Substitutions in a minibinder directed at a Clostridium BMC domain-containing protein

The target is a BMC domain-containing protein from Clostridium.

Target sequence: MLKSLGIMEFSSIAKGIETGDKMLKAATVEILMLRHICPGKFMIILTGEIGDVTEAVNSVVVKDKEKIVESTVISNAHEDLISSLRKRAPFQCTEAIGVFETATVTSSMIALDLALKSASVRLIKVVLGNGIGGKSYFVISGSVSSVEEAIKIAENSISSKKVIYKTIIPSPSKDIINNL

Starting binder sequence: SFEGMTDEEMMLAFLRRYHARRMERIERNDRERRRAGEDPEAVDARFAREVQAARDNFAMLREDILEQFQ

Predicted complex (target, then binder):
């Protein structure tokens, strides 16, 4: 069964909790992740059927955008992304890795999901906003050409203002791989 | 009510309210299925799966929150 994601990023923990409570009352959804993000940012990821997730997000964003940094609904999110958020991601590095860094967690999630759906790559790791001023990054692996394609797709999926850095490392050293 | 609460305490309190509501819904739906005369064995199996899923979700979220504030 495919799952959809509702992603809400707030500039206030208290506002985020208040808003989260409203979303949970508006539709039957599951909390997949609650994350404190420095400085003072807060993120909720909801999962469920597309109609329920959409209703939950719309129940709050239509009425009040105060303290919302970014929000989105990802329909039928990629399995690797879901597994990573549930702490089930297996490590598998093949020929090359790509690293993509963004200013917001939401933009990393959008870019990652599209990259995974559009290119022959696997998710190695995603880091959601801890200790880096709310920045996020992900690491993907595949052939050099697939990683290049995935990174280009990721970059084009979001505002250029949200892209912090990107790199592709062909034949990464064992030390890099072992410390991912 | 956030009077005197740390960020960690606020998030854990929110998580507990979410879990309690989820359990209340699971219990309510179970009673409704029994009143509707659904197969008791299927209702029991569904209830057990739903309770376990809720407990697993709560445990994972709680551990993740605690790790964030180490």
């Amino acid at each position: 069964m495919l799952k959809s994601l509702g992603i809400m990023e707030f500039s206030s923990i208290a506002k985020g909790i208040e808003t989260g409570d409203k979303m949970l009352k508006a539709a039957t959804v599951e909390i997949l992740m609650l994350r404190h993000i420095c400085p003072g940012k807060f993120m909720i990821i909801l999962t469920g059927e597309i109609g329920d997730v959409t209703e939950a997000v719309n129940s709050v964003v239509v009425k009040d955008k105060e303290k919302i940094v970014e929000s989105t609904v990802i329909s039928n999110a990629h399995e690797d992304l879901i597994s990573s958020l549930r702490k089930r991601a297996p490590f598998q590095c093949t020929e090359a890795i790509g690293v993509f860094e963004t200013a917001t967690v939401t933009s990393s999630m959008i870019a990652l999901d599209l990259a995974l759906k559009s290119a022959s790559v696997r998710l190695i790791k995603v880091v959601l906003g801890n200790g880096i001023g709310g920045k996020s990054y992900f690491v993907i692996s595949g052939s050099v050409s697939s990683v290049e394609e995935a990174i280009k797709i990721a970059e084009n999926s979001i505002s250029s203002k949200k892209v912090i850095y990107k790199t592709i490392i062909p034949s990464p050293s064992k030390d890099i791989i072992n410390n991912l | 009510s956030f009077e005197g609460m740390t960020d960690e305490e606020m998030m854990l309190a929110f998580l507990r309210r979410y879990h309690a509501r989820r359990m209340e819904r699971i219990e309510r739906n179970d009673r409704e299925r029994r009143r509707a005369g659904e197969d008791p064995e299927a209702v029991d199996a569904r209830f057990a799966r739903e309770v376990q899923a809720a407990r697993d979700n709560f445990a994972m979220l709680r551990e993740d929150i605690l790790e964030q504030f180490q």

All structures and changes in binding described here are computed predictions, not measurements.

Trial 1 gives the starting binder leucine in place of Asp7, tyrosine in place of Arg22 and tyrosine in place of Phe69. On the target, Asp7 touches Ile13, Arg22 forms a salt bridge with Glu30, and Phe69 rests against His36. Predicted binding deteriorates sharply, and the starting sequence remains the working design. No reliable bound structure emerges; losing the salt bridge is one possible cause.

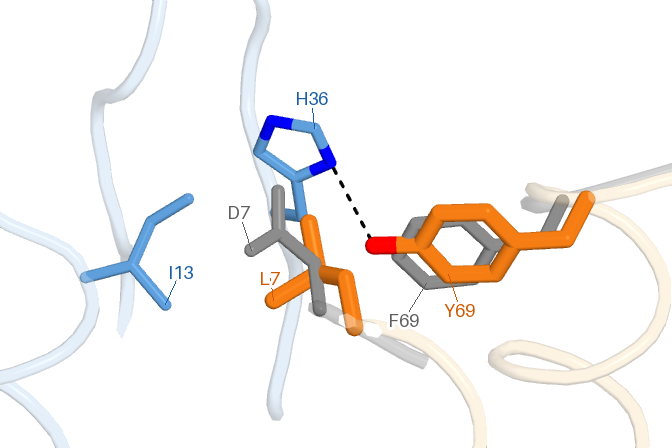
Leucine in place of Asp7 and tyrosine in place of Phe69, near target Ile13 and His36, with old side chains gray, new ones orange and target residues blue. In every panel, a dashed line is a polar contact in that particular model; only those that persist from model to model count as bonds in the text.

Trial 2 puts tyrosine in place of Met60 and glutamine in place of both Asp64 and Phe69. Met60 grazes target Leu32 and Arg86, Asp64 pairs with target Arg35, and Phe69 meets target His36. The computed affinity is much lower. The binder cannot be placed with confidence, perhaps partly because glutamine supplies neither a negative charge nor an aromatic face.

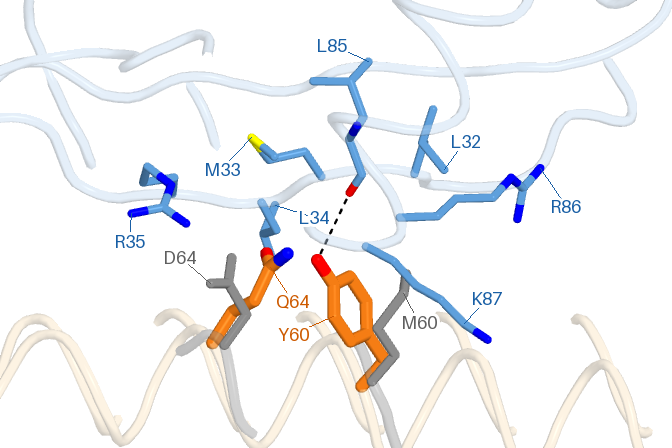
Glutamine in place of Asp64 and tyrosine in place of Met60, near target Leu32, Arg35 and Arg86.

Trial 3 introduces isoleucine in place of Met10, leucine in place of Phe14 and asparagine in place of Tyr18. Met10 brushes target Ile13 and Ile17, while Phe14 lies against target Ile17, Gly20, Asp21, Leu24, Ile31 and Leu34. Tyr18 touches target Leu24 and Ile31, hydrogen bonding to the latter's backbone. The binder is expected to lose affinity relative to the working design. Its position is uncertain, but smaller side chains at 14 and 18 plausibly cover this largely hydrophobic patch less well.

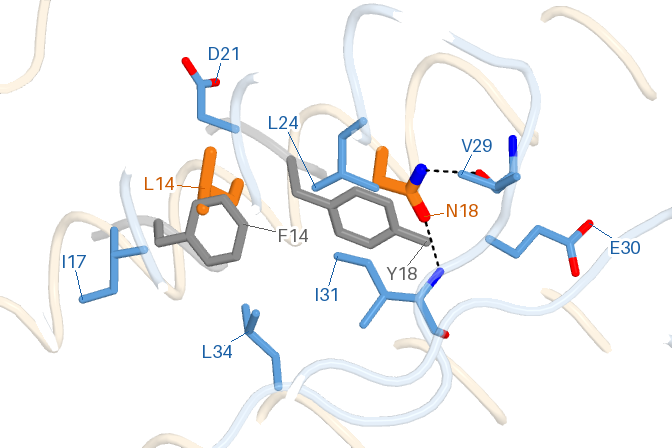
Leucine in place of Phe14 and asparagine in place of Tyr18, near target Ile17, Leu24, Ile31 and Leu34.

Trial 4 has serine in place of Asp7, which touches target Ile13, and proline in place of Asp64, the partner of target Arg35. The modelled complex seems more loosely bound. Its geometry is unresolved, though proline may both disturb the binder's second helix and cost it a salt bridge.

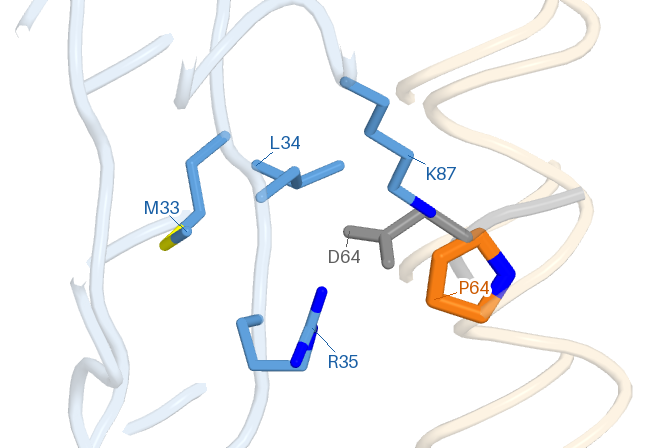
Proline in place of Asp64, near target Met33, Leu34, Arg35 and Lys87.

Trial 5 puts tyrosine in place of Phe2, a loop residue against target Ala14 and Ile17, and alanine in place of Glu41, which makes no lasting target contact. This binder is predicted to perform like the working design, and neither substitution is kept. Tyr2 retains the Ile17 contact but not that with Ala14, suggesting some tolerance in this loop.

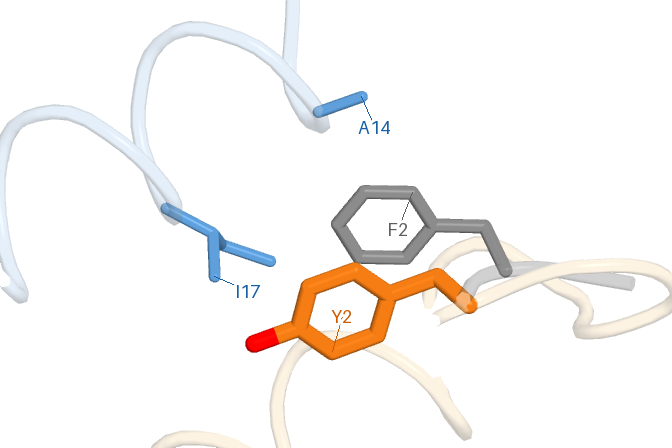
Tyrosine in place of Phe2, near target Ala14 and Ile17.

Trial 6 introduces phenylalanine in place of both Tyr18 and Arg21. Tyr18 bonds to the backbone of target Ile31, while Arg21 pairs with target Asp21 near the like charge of target Lys25. Computed binding deteriorates greatly. No dependable arrangement is found, and removing the tyrosine hydroxyl, the salt bridge or both could be responsible.

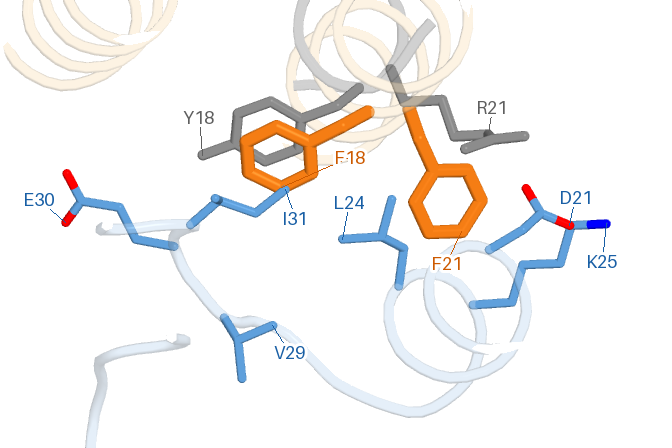
Phenylalanine in place of Tyr18 and Arg21, near target Asp21, Leu24, Lys25 and Ile31.

Trial 7 combines tyrosine in place of Phe2, beside target Ala14 and Ile17, with leucine in place of Tyr18, beside target Leu24 and Ile31. The predicted affinity is far lower, and new contacts cannot be assigned. Since Tyr2 is tolerated in trial 5, the likelier cause is Leu18, whose side chain is hydrophobic but cannot bond to the target backbone.

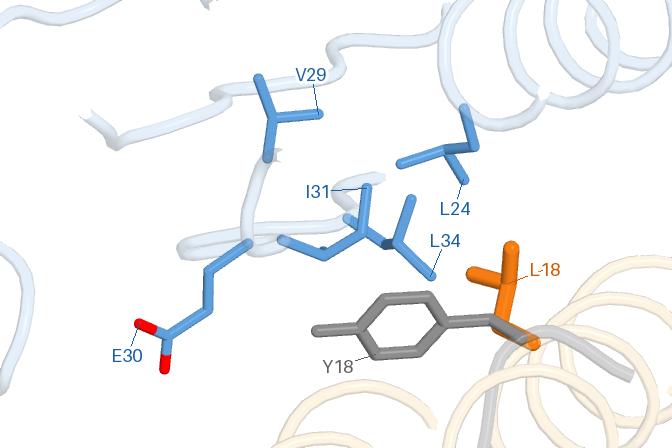
Leucine in place of Tyr18, near target Leu24, Glu30 and Ile31.

Trial 8 puts methionine in place of Arg21, proline in place of Asp64 and serine in place of Glu67. Arg21 and Asp64 pair with target Asp21 and Arg35, respectively; Glu67 has no stable partner on the target. The binder is expected to show a loss in affinity. Its placement is unclear, with the missing charge pairs and a proline within a helix as plausible contributors.

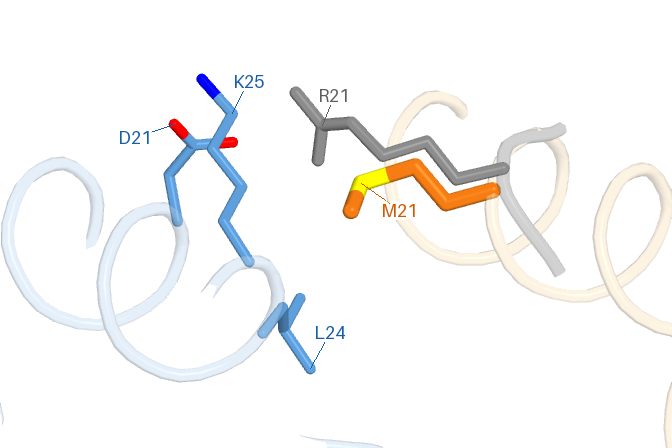
Methionine in place of Arg21, near target Asp21, Leu24 and Lys25.

Trial 9 has glutamate in place of Arg21, phenylalanine in place of Arg22 and glycine in place of Pro40. The arginines pair with target Asp21 and Glu30, while Pro40 lies outside the interface. The complex seems more loosely bound in the prediction. Binder Glu21 sits near target Asp21, and Phe22 touches Glu30 without a salt bridge. Binder Ile65 gains contact with target Leu34, while binder Asn57 loses contact with Glu30. A poorer charge match to these acidic target residues probably contributes.

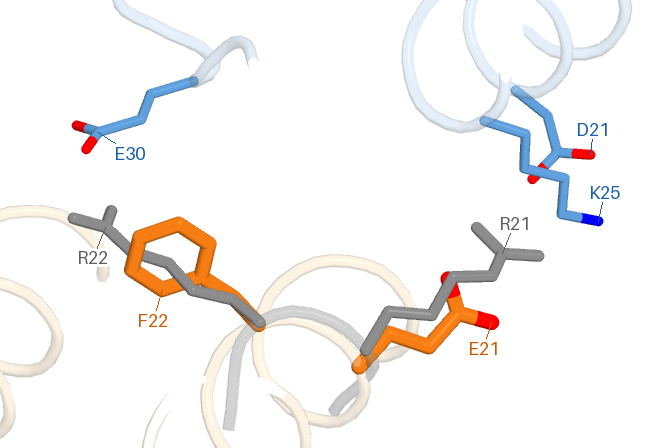
Glutamate in place of Arg21 and phenylalanine in place of Arg22, near target Asp21, Lys25 and Glu30.

Trial 10 introduces methionine in place of Phe2, which lies against target Ala14 and Ile17, and phenylalanine in place of Met60, which grazes target Leu32 and Arg86. This binder is predicted to outperform the working design by a wide margin, and both substitutions are carried forward. Met2 only brushes Ala14, whereas Phe60 rests against target Arg86 and Lys87. Target Glu30 loses its contact with binder Asn57 but gains packing and a hydrogen bond from binder Tyr18 and a salt bridge from binder Arg25. These bonds and a ring lying along long basic side chains may both help, although neither substitution is tested alone.

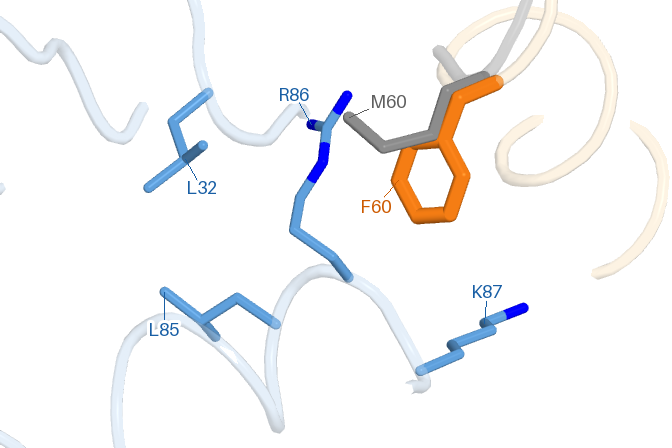
Phenylalanine in place of Met60, near target Leu32, Leu85, Arg86 and Lys87.

Trial 11 puts glutamine in place of Met11 and valine in place of Phe14. Met11 nestles among target Leu34, Arg35, His36 and Phe42, and Phe14 covers the patch around target Ile17 and Leu24. Modelled binding deteriorates severely, leaving no trustworthy bound structure. A polar amide and a short branched side chain probably fit these largely nonpolar surfaces poorly.

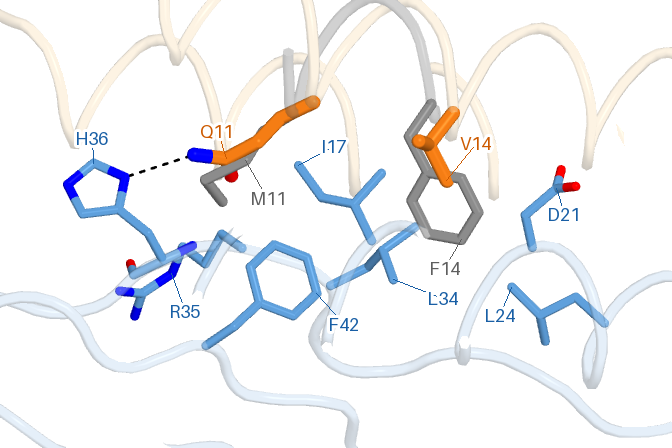
Glutamine in place of Met11 and valine in place of Phe14, near target Ile17, Leu24, Leu34 and Phe42.

Trial 12 has arginine in place of both Ala36 and Ala45, and tyrosine in place of Arg62. None of the original residues consistently touches the target. The expected affinity is much lower. The new residues make no lasting target contact either, yet the bonds from binder Tyr18 and Arg25 to target Glu30 disappear. The contacts do not explain how this apparently indirect effect arises.

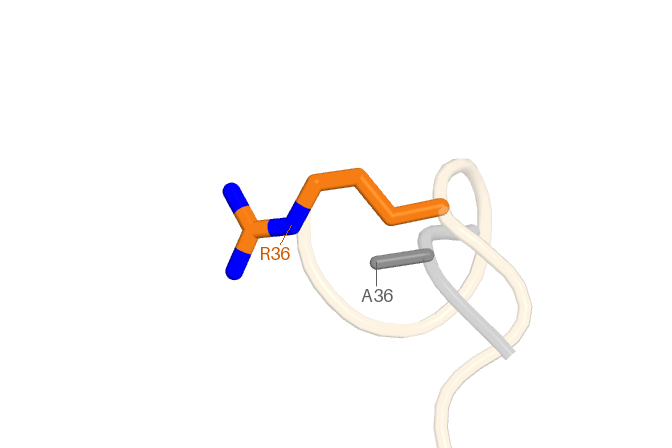
Arginine in place of Ala36, with no target residue near enough to be drawn.

Trial 13 introduces methionine in place of Phe14, serine in place of Arg22 and valine in place of Leu61. Phe14 occupies the hydrophobic patch, Arg22 pairs with target Glu30, and Leu61 touches target Ile31 and Met33. The binder is predicted to show a large loss in affinity. Its contacts cannot be established, but reduced packing and a lost salt bridge could each matter.

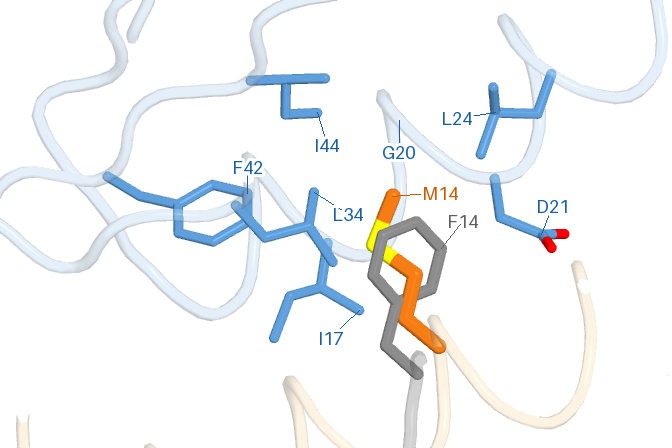
Methionine in place of Phe14, near target Ile17, Gly20, Leu24 and Leu34.

Trial 14 puts asparagine in place of Asp7, glutamate in place of Arg55 and leucine in place of Glu67. Asp7 touches target Ile13, Arg55 has no regular target contact, and Glu67 now forms a salt bridge with target Lys87. The modelled complex seems more tightly bound, and all three substitutions enter the working design. Asn7 still touches Ile13, while Glu55 and Leu67 do not engage the target. Binder Met2 gains contact with target Ile17, and binder Phe60 with target Met33. This added hydrophobic packing may outweigh the lost salt bridge, but no single substitution can be credited.

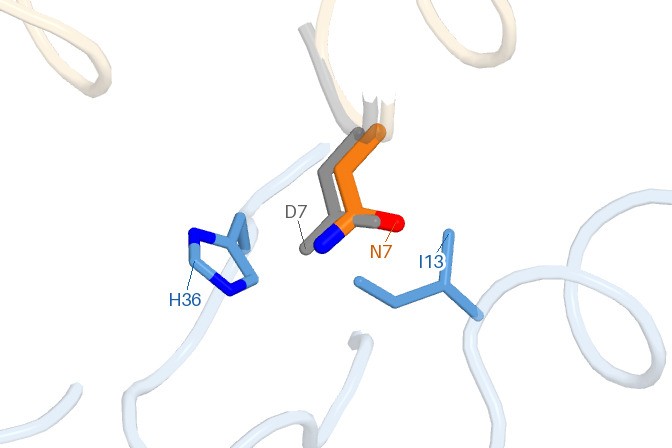
Asparagine in place of Asp7, near target Ile13 and His36.

Trial 15 has leucine in place of Asn57 and alanine in place of Phe60. Asn57 hydrogen bonds to target Arg86 and the backbone of target Ile31, and Phe60 lies against target Met33 and Arg86. This binder is predicted to fall far short of the working design. It has no well-defined placement, possibly because leucine cannot make those bonds and alanine lacks the ring's reach.

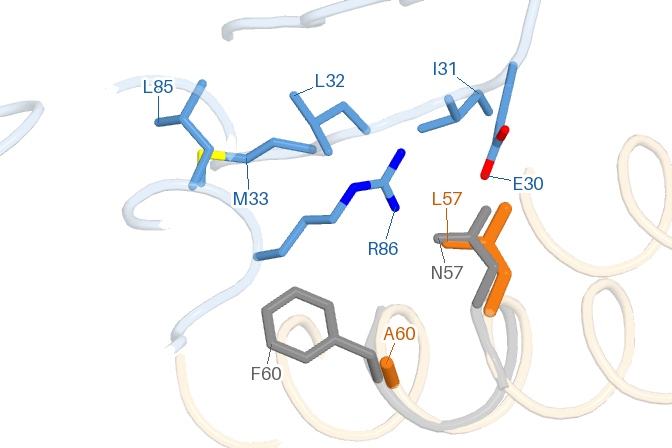
Leucine in place of Asn57 and alanine in place of Phe60, near target Ile31, Met33 and Arg86.

Trial 16 introduces glutamine in place of Met2, which touches target Ala14 and Ile17, and leucine in place of Phe69, which touches target His36. Predicted binding deteriorates markedly. Neither new residue holds a target contact, although binder Asn7 now reaches His36. Lost packing at the two ends of the binder is a likely explanation.

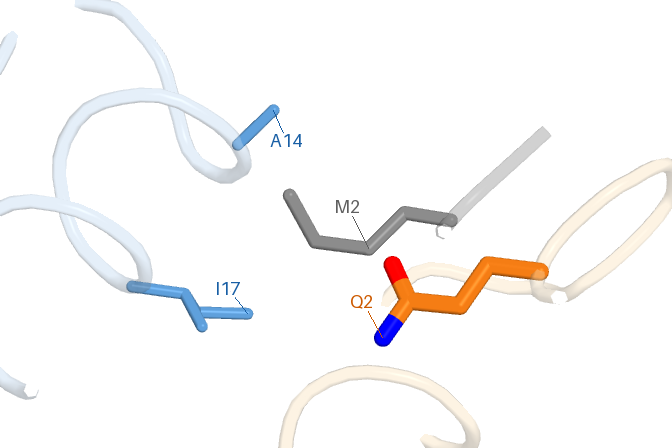
Glutamine in place of Met2, near target Ala14 and Ile17.

Trial 17 puts phenylalanine in place of both Met2 and His19, and tryptophan in place of Phe60. Met2 meets target Ala14 and Ile17, His19 makes no persistent target contact, and Phe60 meets target Met33 and Arg86. The computed affinity is far lower. Phe2 preserves the loop's contacts, while Trp60 keeps Arg86 but loses Met33. Binder Phe14 and Asn57 gain contact with target Ile44 and Glu30, respectively, but binder Tyr18 and Arg25 disengage from Glu30. The bulkier ring at 60 may shift the binder, though the other substitutions could also be responsible.

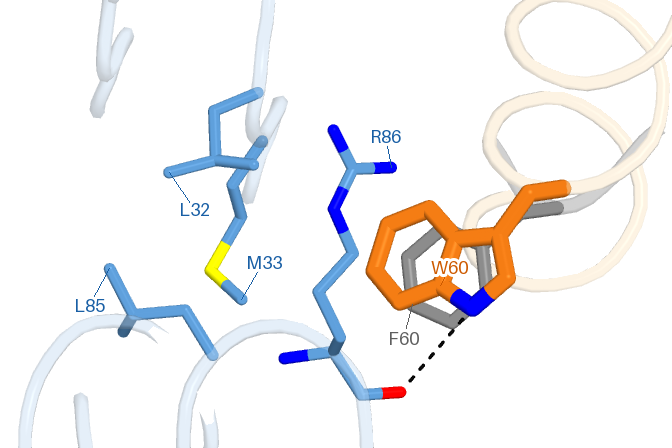
Tryptophan in place of Phe60, near target Leu32, Met33, Leu85 and Arg86.

Trial 18 has isoleucine in place of Met11, histidine in place of Phe14 and glutamate in place of Phe60. The original residues cover the target surfaces around Phe42, Leu24 and Met33, respectively. The binder is expected to show a steep loss in affinity. No convincing complex emerges; branching at 11 and greater polarity at 14 and 60 may all disrupt hydrophobic packing.

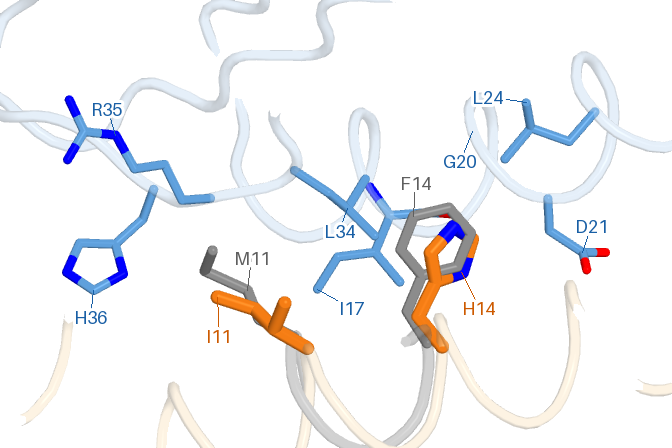
Histidine in place of Phe14 and isoleucine in place of Met11, near target Ile17, Leu24, Leu34 and His36.

The best design overall is that of trial 14, which carries Met2 and Phe60 from trial 10 together with Asn7, Glu55 and Leu67. It is predicted to bind far better than the starting binder, and its interface is modelled with confidence.

Final binder sequence: SMEGMTNEEMMLAFLRRYHARRMERIERNDRERRRAGEDPEAVDARFAREVQAAEDNFAFLREDILLQFQ

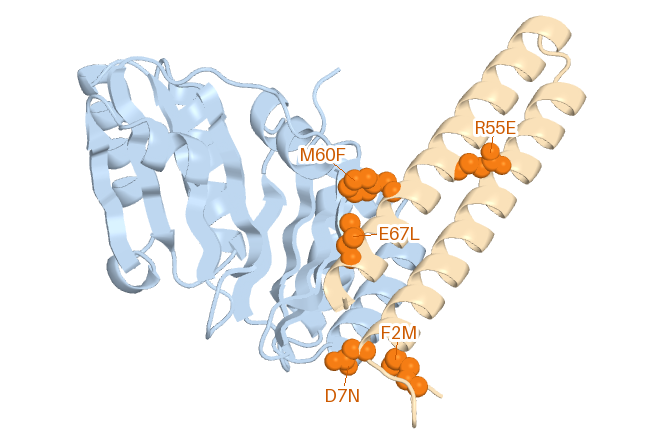
The whole final complex, with the target pale blue, the binder pale orange and side chains that differ from the start as orange spheres.

For this target, the predictions favor a hydrophobic center bordered by matched polar groups, although each preference is inferred from substitutions made in combination. On the binder's first helix, they favor a flexible nonpolar methionine at 11, phenylalanine at 14 over target Ile17 and Leu24, and tyrosine at 18 to bond with target Glu30 and the Ile31 backbone. Arginines at 21, 22 and 25 complement target Asp21 and Glu30. On the second helix, they favor hydrogen bonding by Asn57, packing of Phe60 and Leu61 against target Met33, and an acidic Asp64 opposite target Arg35. Binder Gln68, never varied, bonds to the backbone of target Leu34 and His36. Toward the binder's ends, Met2, Asn7 and Phe69 maintain contact with target Ile17, Ile13 and His36, respectively.

The predictions disfavor designs with smaller or more polar residues in the hydrophobic center, without the hydroxyl at 18, with proline at 64, or lacking the salt bridges to target Asp21, Glu30 and Arg35. An aromatic ring at 60 is not sufficient in itself, since the designs bearing tyrosine or tryptophan there fare much worse. Substitutions away from the interface also call for caution, as they can accompany loss of the bonds to target Glu30.